# Mutating a minibinder against a Streptomyces helix-turn-helix transcriptional regulator

Target sequence: MGTLTESERKLIRLVVDGLTNRAITDRLYASVHTVNTHMKHIFTKLDINTRVELTRLAIERGAVANGVD

Starting binder sequence: SAEEVRRLRRLWRRLIDALANPRTPRRRAQRELAAFQRYLRVVARRAYAARRRERRRGGRNPAATRAAEASVDQVELFRRALPEIRRLVRQQPQ

Co-folded model of the target and the binder:
Amino acid sequence: MGTLTESERKLIRLVVDGLTNRAITDRLYASVHTVNTHMKHIFTKLDINTRVELTRLAIERGAVANGVD
Amino acid sequence: SAEEVRRLRRLWRRLIDALANPRTPRRRAQRELAAFQRYLRVVARRAYAARRRERRRGGRNPAATRAAEASVDQVELFRRALPEIRRLVRQQPQ
Repeated sequence: MGTLTESERKLIRLVVDGLTNRAITDRLYASVHTVNTHMKHIFTKLDINTRVELTRLAIERGAVANGVD
Repeated sequence: SAEEVRRLRRLWRRLIDALANPRTPRRRAQRELAAFQRYLRVVARRAYAARRRERRRGGRNPAATRAAEASVDQVELFRRALPEIRRLVRQQPQ
């Protein structure tokens, strides 16, 4: 599983906050194509299928970063 | 409204924060889910009503139409997430 780019991390933060893809395109001044392409890359990189999975992983990774069991 | 969507997103964030911690007691996760679902119902009723109103007006106010559609999009995003969220809540300890 590869590391996340800064662009991907920015997108994930907005997904974690519950923004729709439309709201994300508006916030980032990006095209729909750009947002969709980044989402597909993120899902593939993390081997997940849903926004809830992405959101949980993003928050869990923050919690795990300080102490790995 | 935009304010209502922001509040709904804050409740979403509290719920997900609770679920991301595997030690969160199930009852606490259930309370966060209930608070989120209660407000989601309020926002949903208003969002669908607003969309119906703007459609009856034939989309003559484009900004109001876009706002109503955005609110419905937000509601439907969260509704689609609920089955997985409920499953995660059931998996919490206790």

The 94-residue binder meets the target with two helices. Helix 1 reaches the target's Val16, Asp17 and Leu19, plus a helical stretch bearing Thr55, Arg56 and Ile59. Helix 3 runs from the target's Arg22 and its Gly18 to Thr20 loop across to Thr50, Val52 and Arg56.

All structures and binding effects here are computed, not measured. Each design builds on the running best, initially the starting binder.

## Design 1

Problem: The binder's Arg9 rests on target Leu19, and its Asp73 forms a salt bridge with target Arg22. Estimate whether R9L+D73E improves, impairs, or maintains binding.

Solution: It likely impairs binding severely, and no reliable complex emerges. Leucine lacks arginine's reach and charge, while glutamate may misplace the acid, but either mutation could be responsible.

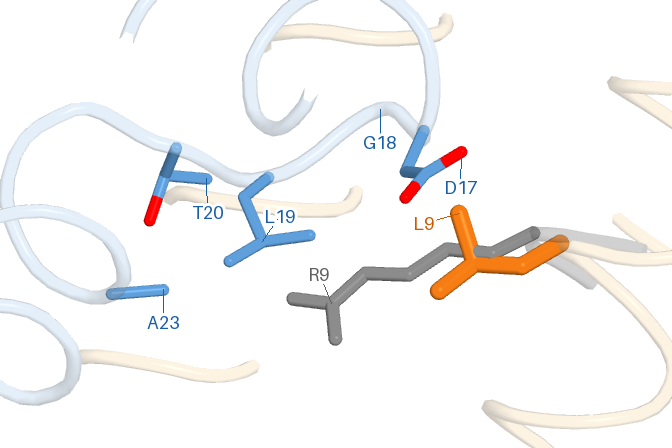
R9L overlaid on the earlier pose, with the old side chain gray, the new one orange, and target residues including Gly18 and Leu19 blue. The close-ups each come from a single predicted structure, whose polar contacts are dashed; the text follows the consensus of the predictions, so the two can differ.

## Design 2

Problem: Binder Asp17 grazes target Ile59. Binder Gln74 hydrogen-bonds to the target's Gly18 backbone and touches its Thr20. Rate D17Y+Q74Y: helps, hurts, or neutral?

Solution: The prediction is roughly neutral, so the starting binder stays. Tyr17 lies against target Ile59, and Tyr74 against target Leu19 and Thr20. Binder Arg9 gains a hydrogen bond to the target backbone, but positions 12 and 74 lose theirs, and Phe78 leaves target Gly18. Gains and losses plausibly cancel.

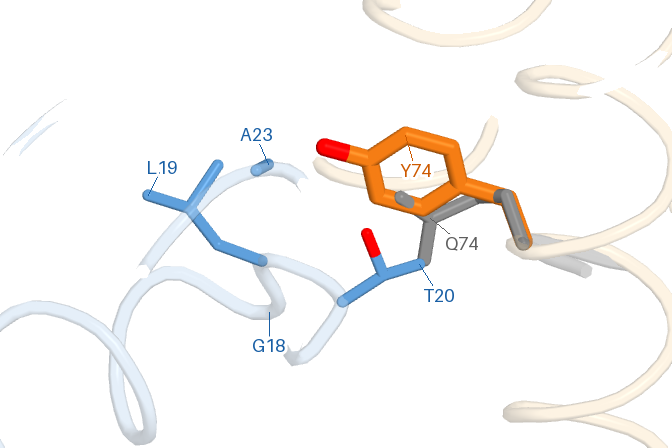
Q74Y beside target Gly18, Leu19 and Thr20.

## Design 3

Problem: Binder Arg13 touches target Val16 and forms a salt bridge with target Asp17, while binder Glu69 brushes target Arg22. Explain what R13I+E69A does to binding.

Solution: It greatly impairs predicted binding, leaving the binder's placement uncertain. Isoleucine cannot pair with an acid, which probably matters more than trimming the peripheral Glu69.

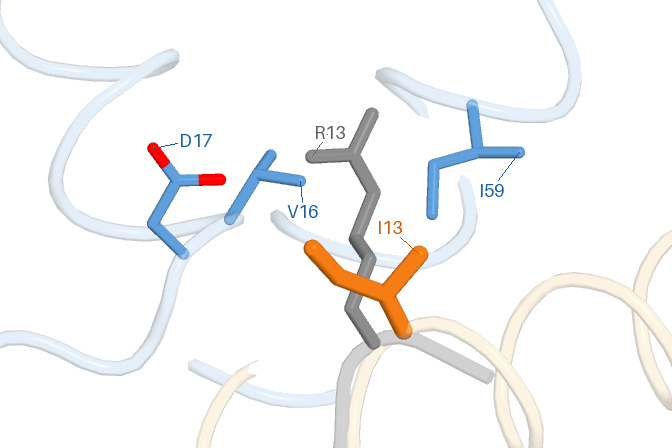
R13I overlaid on the earlier pose, near target Val16 and Asp17.

## Design 4

Problem: Binder Arg13 pairs with target Asp17, and binder Leu88 leans on target Arg56. What happens to binding when the binder carries R13N+L88I?

Solution: Binding probably deteriorates sharply, with no dependable bound arrangement. Short, neutral asparagine also forfeits the salt bridge, though isoleucine's branching near the backbone may add a packing penalty.

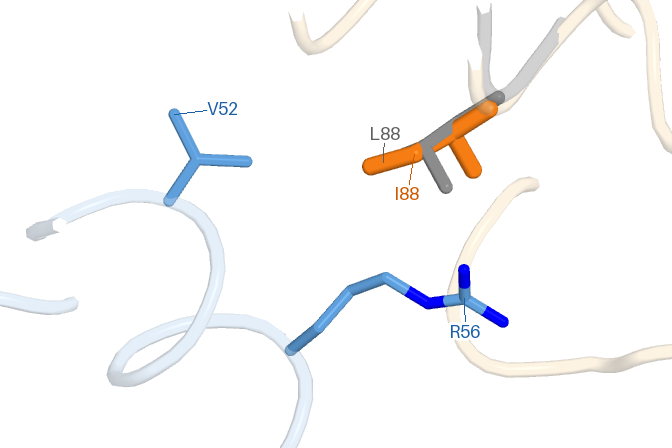
L88I overlaid on the earlier pose, near target Val52 and Arg56.

## Design 5

Problem: Binder Ala20 sits against target Ile59. Binder Glu84 hydrogen-bonds to the target's Thr50, touches its Val52 and lies near its like-charged Glu53. Does A20E+E84K improve, impair, or maintain binding?

Solution: It likely impairs binding heavily, and the modelled complex is unreliable. Lysine should relieve the repulsion, but losing the hydrogen bond or pushing a charge against hydrophobic Ile59 may cost more.

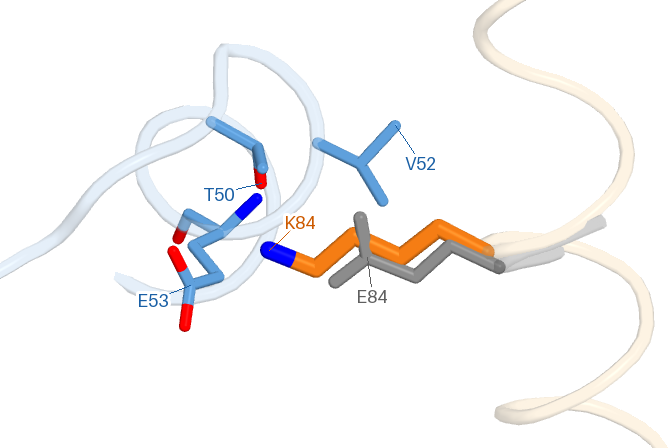
E84K overlaid on the earlier pose, near target Thr50, Val52 and Glu53.

## Design 6

Problem: The binder's Asp17 and Ala81 only just reach target Ile59 and Val52, respectively. Rate D17E+A81N: helps, hurts, or neutral?

Solution: It is predicted to help and becomes the running best. Glu17 now settles against target Ile59, and Asn81 against target Val52. Binder Asp73 trades its salt bridge for packing and a hydrogen bond with target Thr20. Both new side chains are longer and may close small gaps, although their shares cannot be separated.

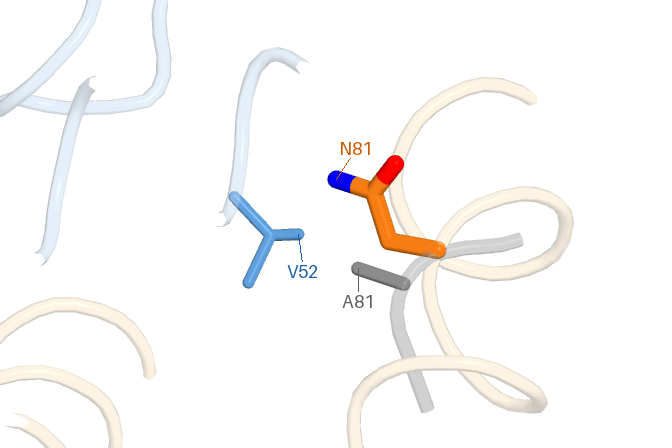
A81N beside target Val52.

## Design 7

Problem: Binder Ile16 contacts target Thr55, Arg56 and Ile59, while binder Gln91 has no lasting target contact. Explain what I16Q+Q91R does to binding.

Solution: It enhances predicted binding, and both mutations carry forward. Gln16 retains only target Thr55, and Arg91 finds no steady partner, so the contacts do not explain the gain.

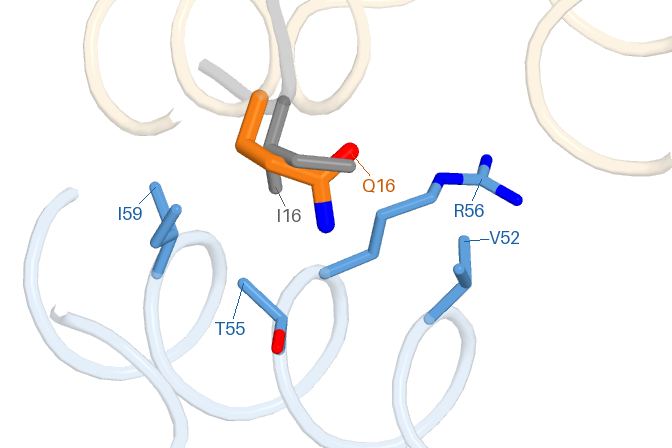
I16Q among target Val52, Thr55, Arg56 and Ile59.

## Design 8

Problem: Binder Gln74 hydrogen-bonds to the target's Gly18 backbone, and binder Asn81 meets target Val52. What happens to binding with Q74N+N81W?

Solution: Binding probably deteriorates greatly, and no convincing placement is found. Tryptophan may be too bulky for a space that accepts alanine and asparagine. Asn74 may also fall short of the loop, though design 2 tolerates losing that hydrogen bond.

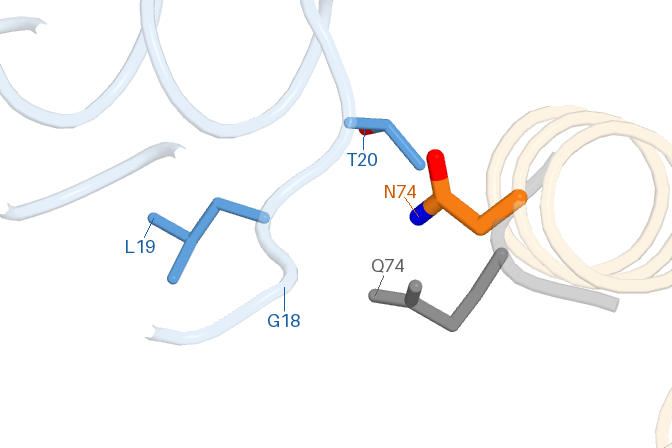
Q74N overlaid on the earlier pose, near target Gly18, Leu19 and Thr20.

## Design 9

Problem: Binder Arg13 engages target Val16 and Asp17, and binder Glu17 rests on target Ile59. Estimate whether R13W+E17A improves, impairs, or maintains binding.

Solution: It likely impairs binding. Trp13 contacts target Asn66 instead of arginine's partners, and Ala17 scarcely reaches target Ile59. The new contact apparently cannot repay the lost salt bridge and packing.

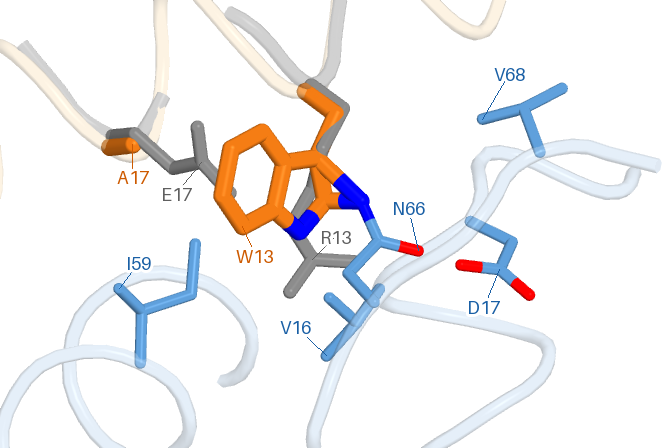
R13W+E17A with target Val16, Asp17, Ile59 and Asn66.

## Design 10

Problem: Binder Leu19 now skims target Arg56, and binder Leu77 lies against target Thr20 and Arg51. Rate L19S+L77F: helps, hurts, or neutral?

Solution: It is predicted to hurt. Both positions keep their partners, but binder Gln74 and Phe78 lose their packing on the target loop, and binder Arg9 approaches the like-charged target Arg27. Despite added contacts with target Val52 and Arg22, the larger ring may disturb the fit, or serine may weaken helix 1.

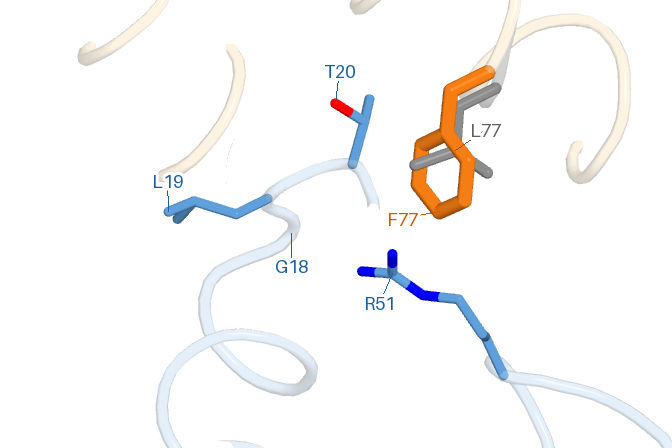
L77F beside target Thr20 and Arg51.

## Design 11

Problem: Binder Arg9 lies along target Gly18 and Leu19, and binder Glu17 touches target Ile59. Explain what R9N+E17F does to binding.

Solution: It strongly impairs modelled binding. Asn9 merely grazes target Asp17, while Phe17 reaches target Ile59, Ala65 and Asn66. Binder Trp12 and Arg13 gain hydrogen bonds to the target backbone, but Arg13 leaves target Val16. Packing around the loop seems worth more than these additions.

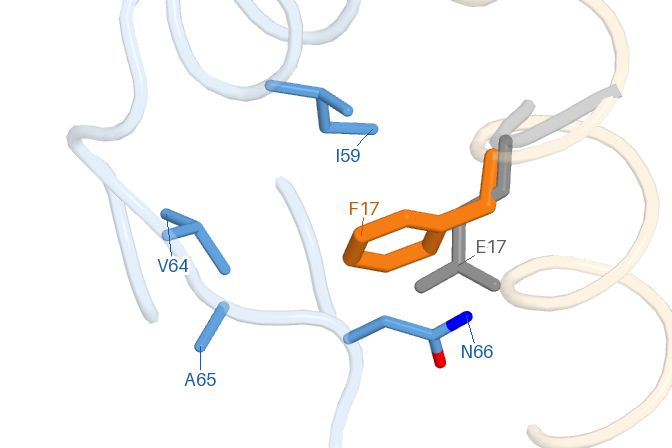
E17F with target Ile59, Ala65 and Asn66.

## Design 12

Problem: Binder Arg9 covers target Gly18 and Leu19, and binder Glu84 hydrogen-bonds to target Thr50. What happens to binding when the binder carries R9Y+E84S?

Solution: Binding probably falls steeply, with no trustworthy complex to inspect. A rigid ring may follow the loop less well than flexible arginine, and serine may be too short to reach Thr50.

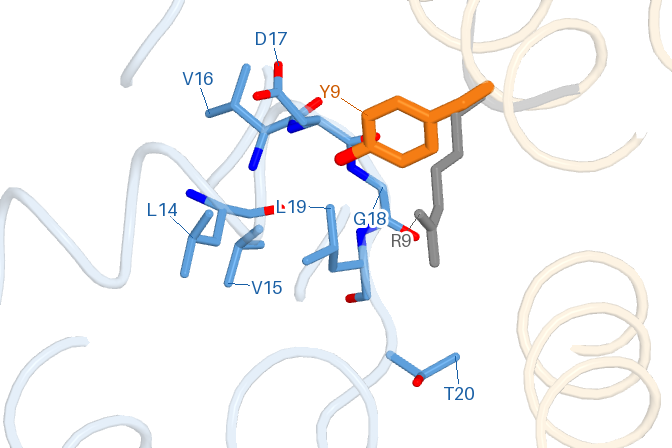
R9Y overlaid on the earlier pose, near target Asp17, Gly18 and Leu19.

## Design 13

Problem: The binder's Glu17 and Phe78 rest on target Ile59 and Gly18, respectively. Does E17Y+F78I improve, impair, or maintain binding?

Solution: It likely impairs binding severely. The binder sits differently, with Ile78 on target Met39 and Ile42, and Tyr17 lacking a stable partner. Since design 2 tolerates Tyr17, suspicion falls on F78I: a flat ring can lie over glycine's exposed backbone in a way that isoleucine may not.

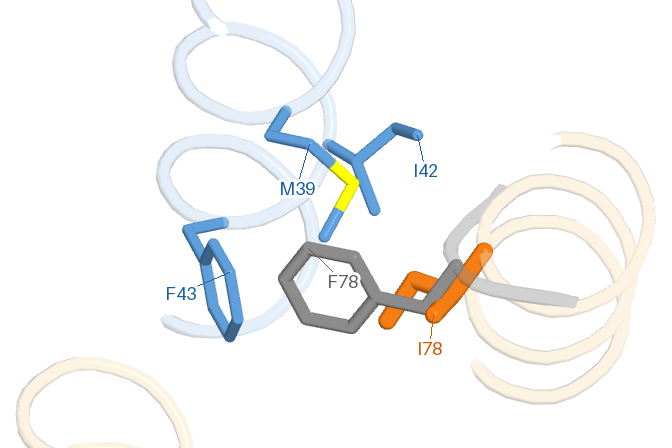
F78I near target Met39, Ile42 and Phe43, with the old binder overlaid on the new pose.

## Design 14

Problem: Binder Trp12 loosely borders the target's Val15 to Gly18 stretch and its Val52. Binder Gln16 touches target Thr55. Rate W12F+Q16M: helps, hurts, or neutral?

Solution: It is predicted to help and becomes the running best. Phe12 fits against target Gly18 and Thr55, and Met16 spans target Val52, Thr55 and Arg56. The smaller ring and flexible nonpolar chain together seem to follow this surface more closely.

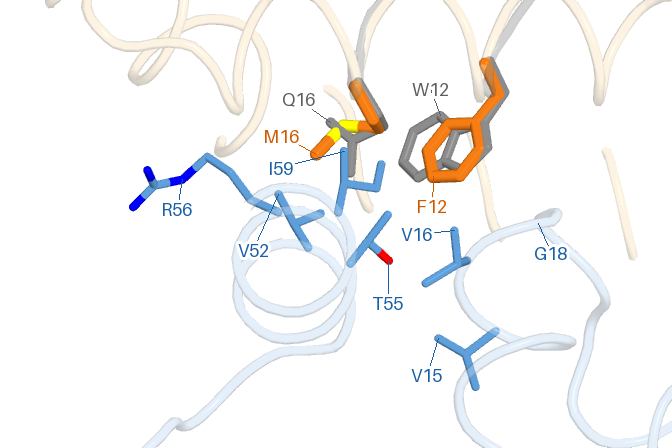
W12F+Q16M among target Gly18, Val52, Thr55 and Arg56.

## Design 15

Problem: Binder Glu17 meets target Ile59, and binder Leu19 brushes target Arg56. Explain what E17D+L19F does to binding.

Solution: It greatly impairs predicted binding. The shorter binder Asp17 hardly reaches target Ile59, and Phe19 gains contact with target Arg56 as binder Met16 loses it. The ring may displace a more useful contact, compounding the lost reach.

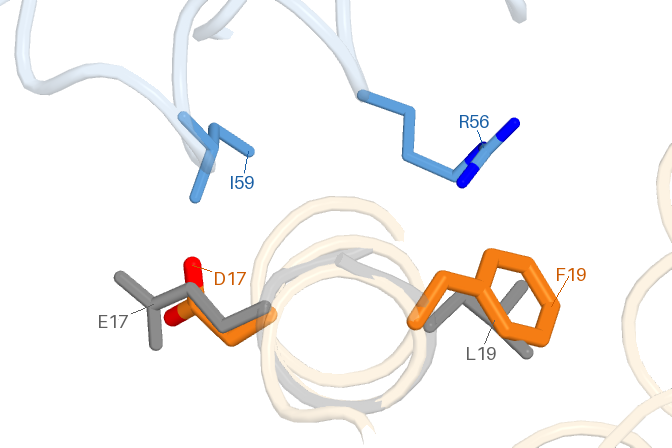
E17D+L19F beside target Arg56 and Ile59.

## Design 16

Problem: Binder Arg9 lies on target Gly18 and Leu19, and binder Gln74 engages target Gly18 and Thr20. What happens to binding with R9L+Q74T?

Solution: Binding probably deteriorates drastically, and the binder's position is unresolved. Both mutations shorten side chains that hold the same loop, plausibly loosening it from both helices.

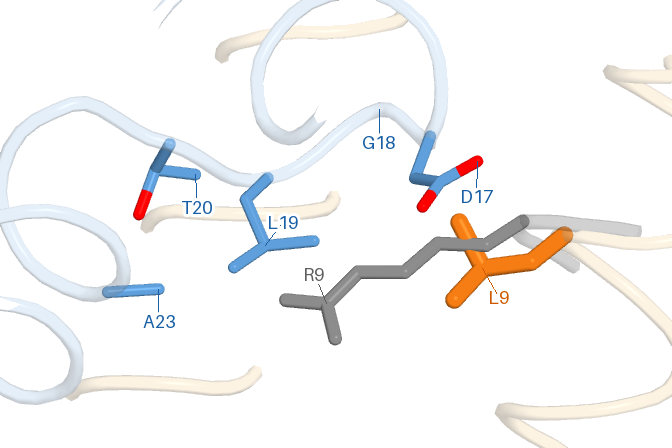
R9L overlaid on the earlier pose, near target Gly18, Leu19 and Thr20.

## What this target wants from a binder

The overall best is design 14, which carries W12F+I16M+D17E+A81N+Q91R and is predicted to bind far better than the starting binder, through a confidently modelled interface.

Final sequence: SAEEVRRLRRLFRRLMEALANPRTPRRRAQRELAAFQRYLRVVARRAYAARRRERRRGGRNPAATRAAEASVDQVELFRRNLPEIRRLVRRQPQ

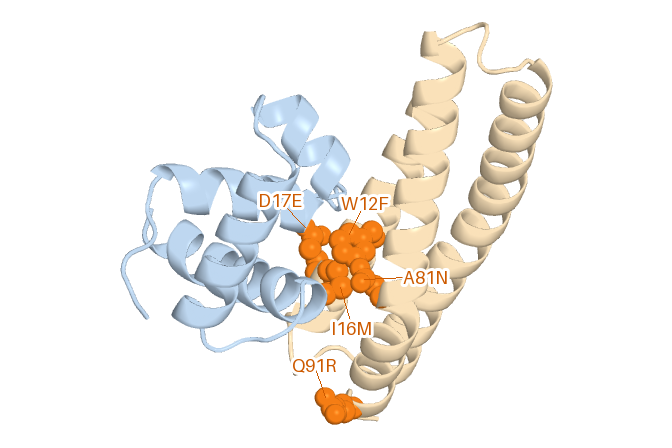
The final complex, with the target pale blue, the binder pale orange and the mutated side chains as orange spheres.

Around the target's Val16 to Thr20 segment, the predictions favor binder Arg9 for reach, Arg13 for a salt bridge, and Phe12 and Phe78 for flat rings against glycine. Binder Asp73 and Gln74 supply hydrogen bonds, with Leu77 packed alongside.

Along the target's Thr50 to Ile59 segment, they favor flexible, nonpolar Met16 on the binder, glutamate's length at position 17, a modest Asn81 and a hydrogen-bonding Glu84, with small Ala20 and aliphatic Leu88 retained.

The predictions argue against replacing binder Arg9 or Arg13, removing the ring at 78 or the acid at 84, and adding aromatic bulk at 19, 77 or 81. Every design changes two residues, so each single-position preference remains an inference.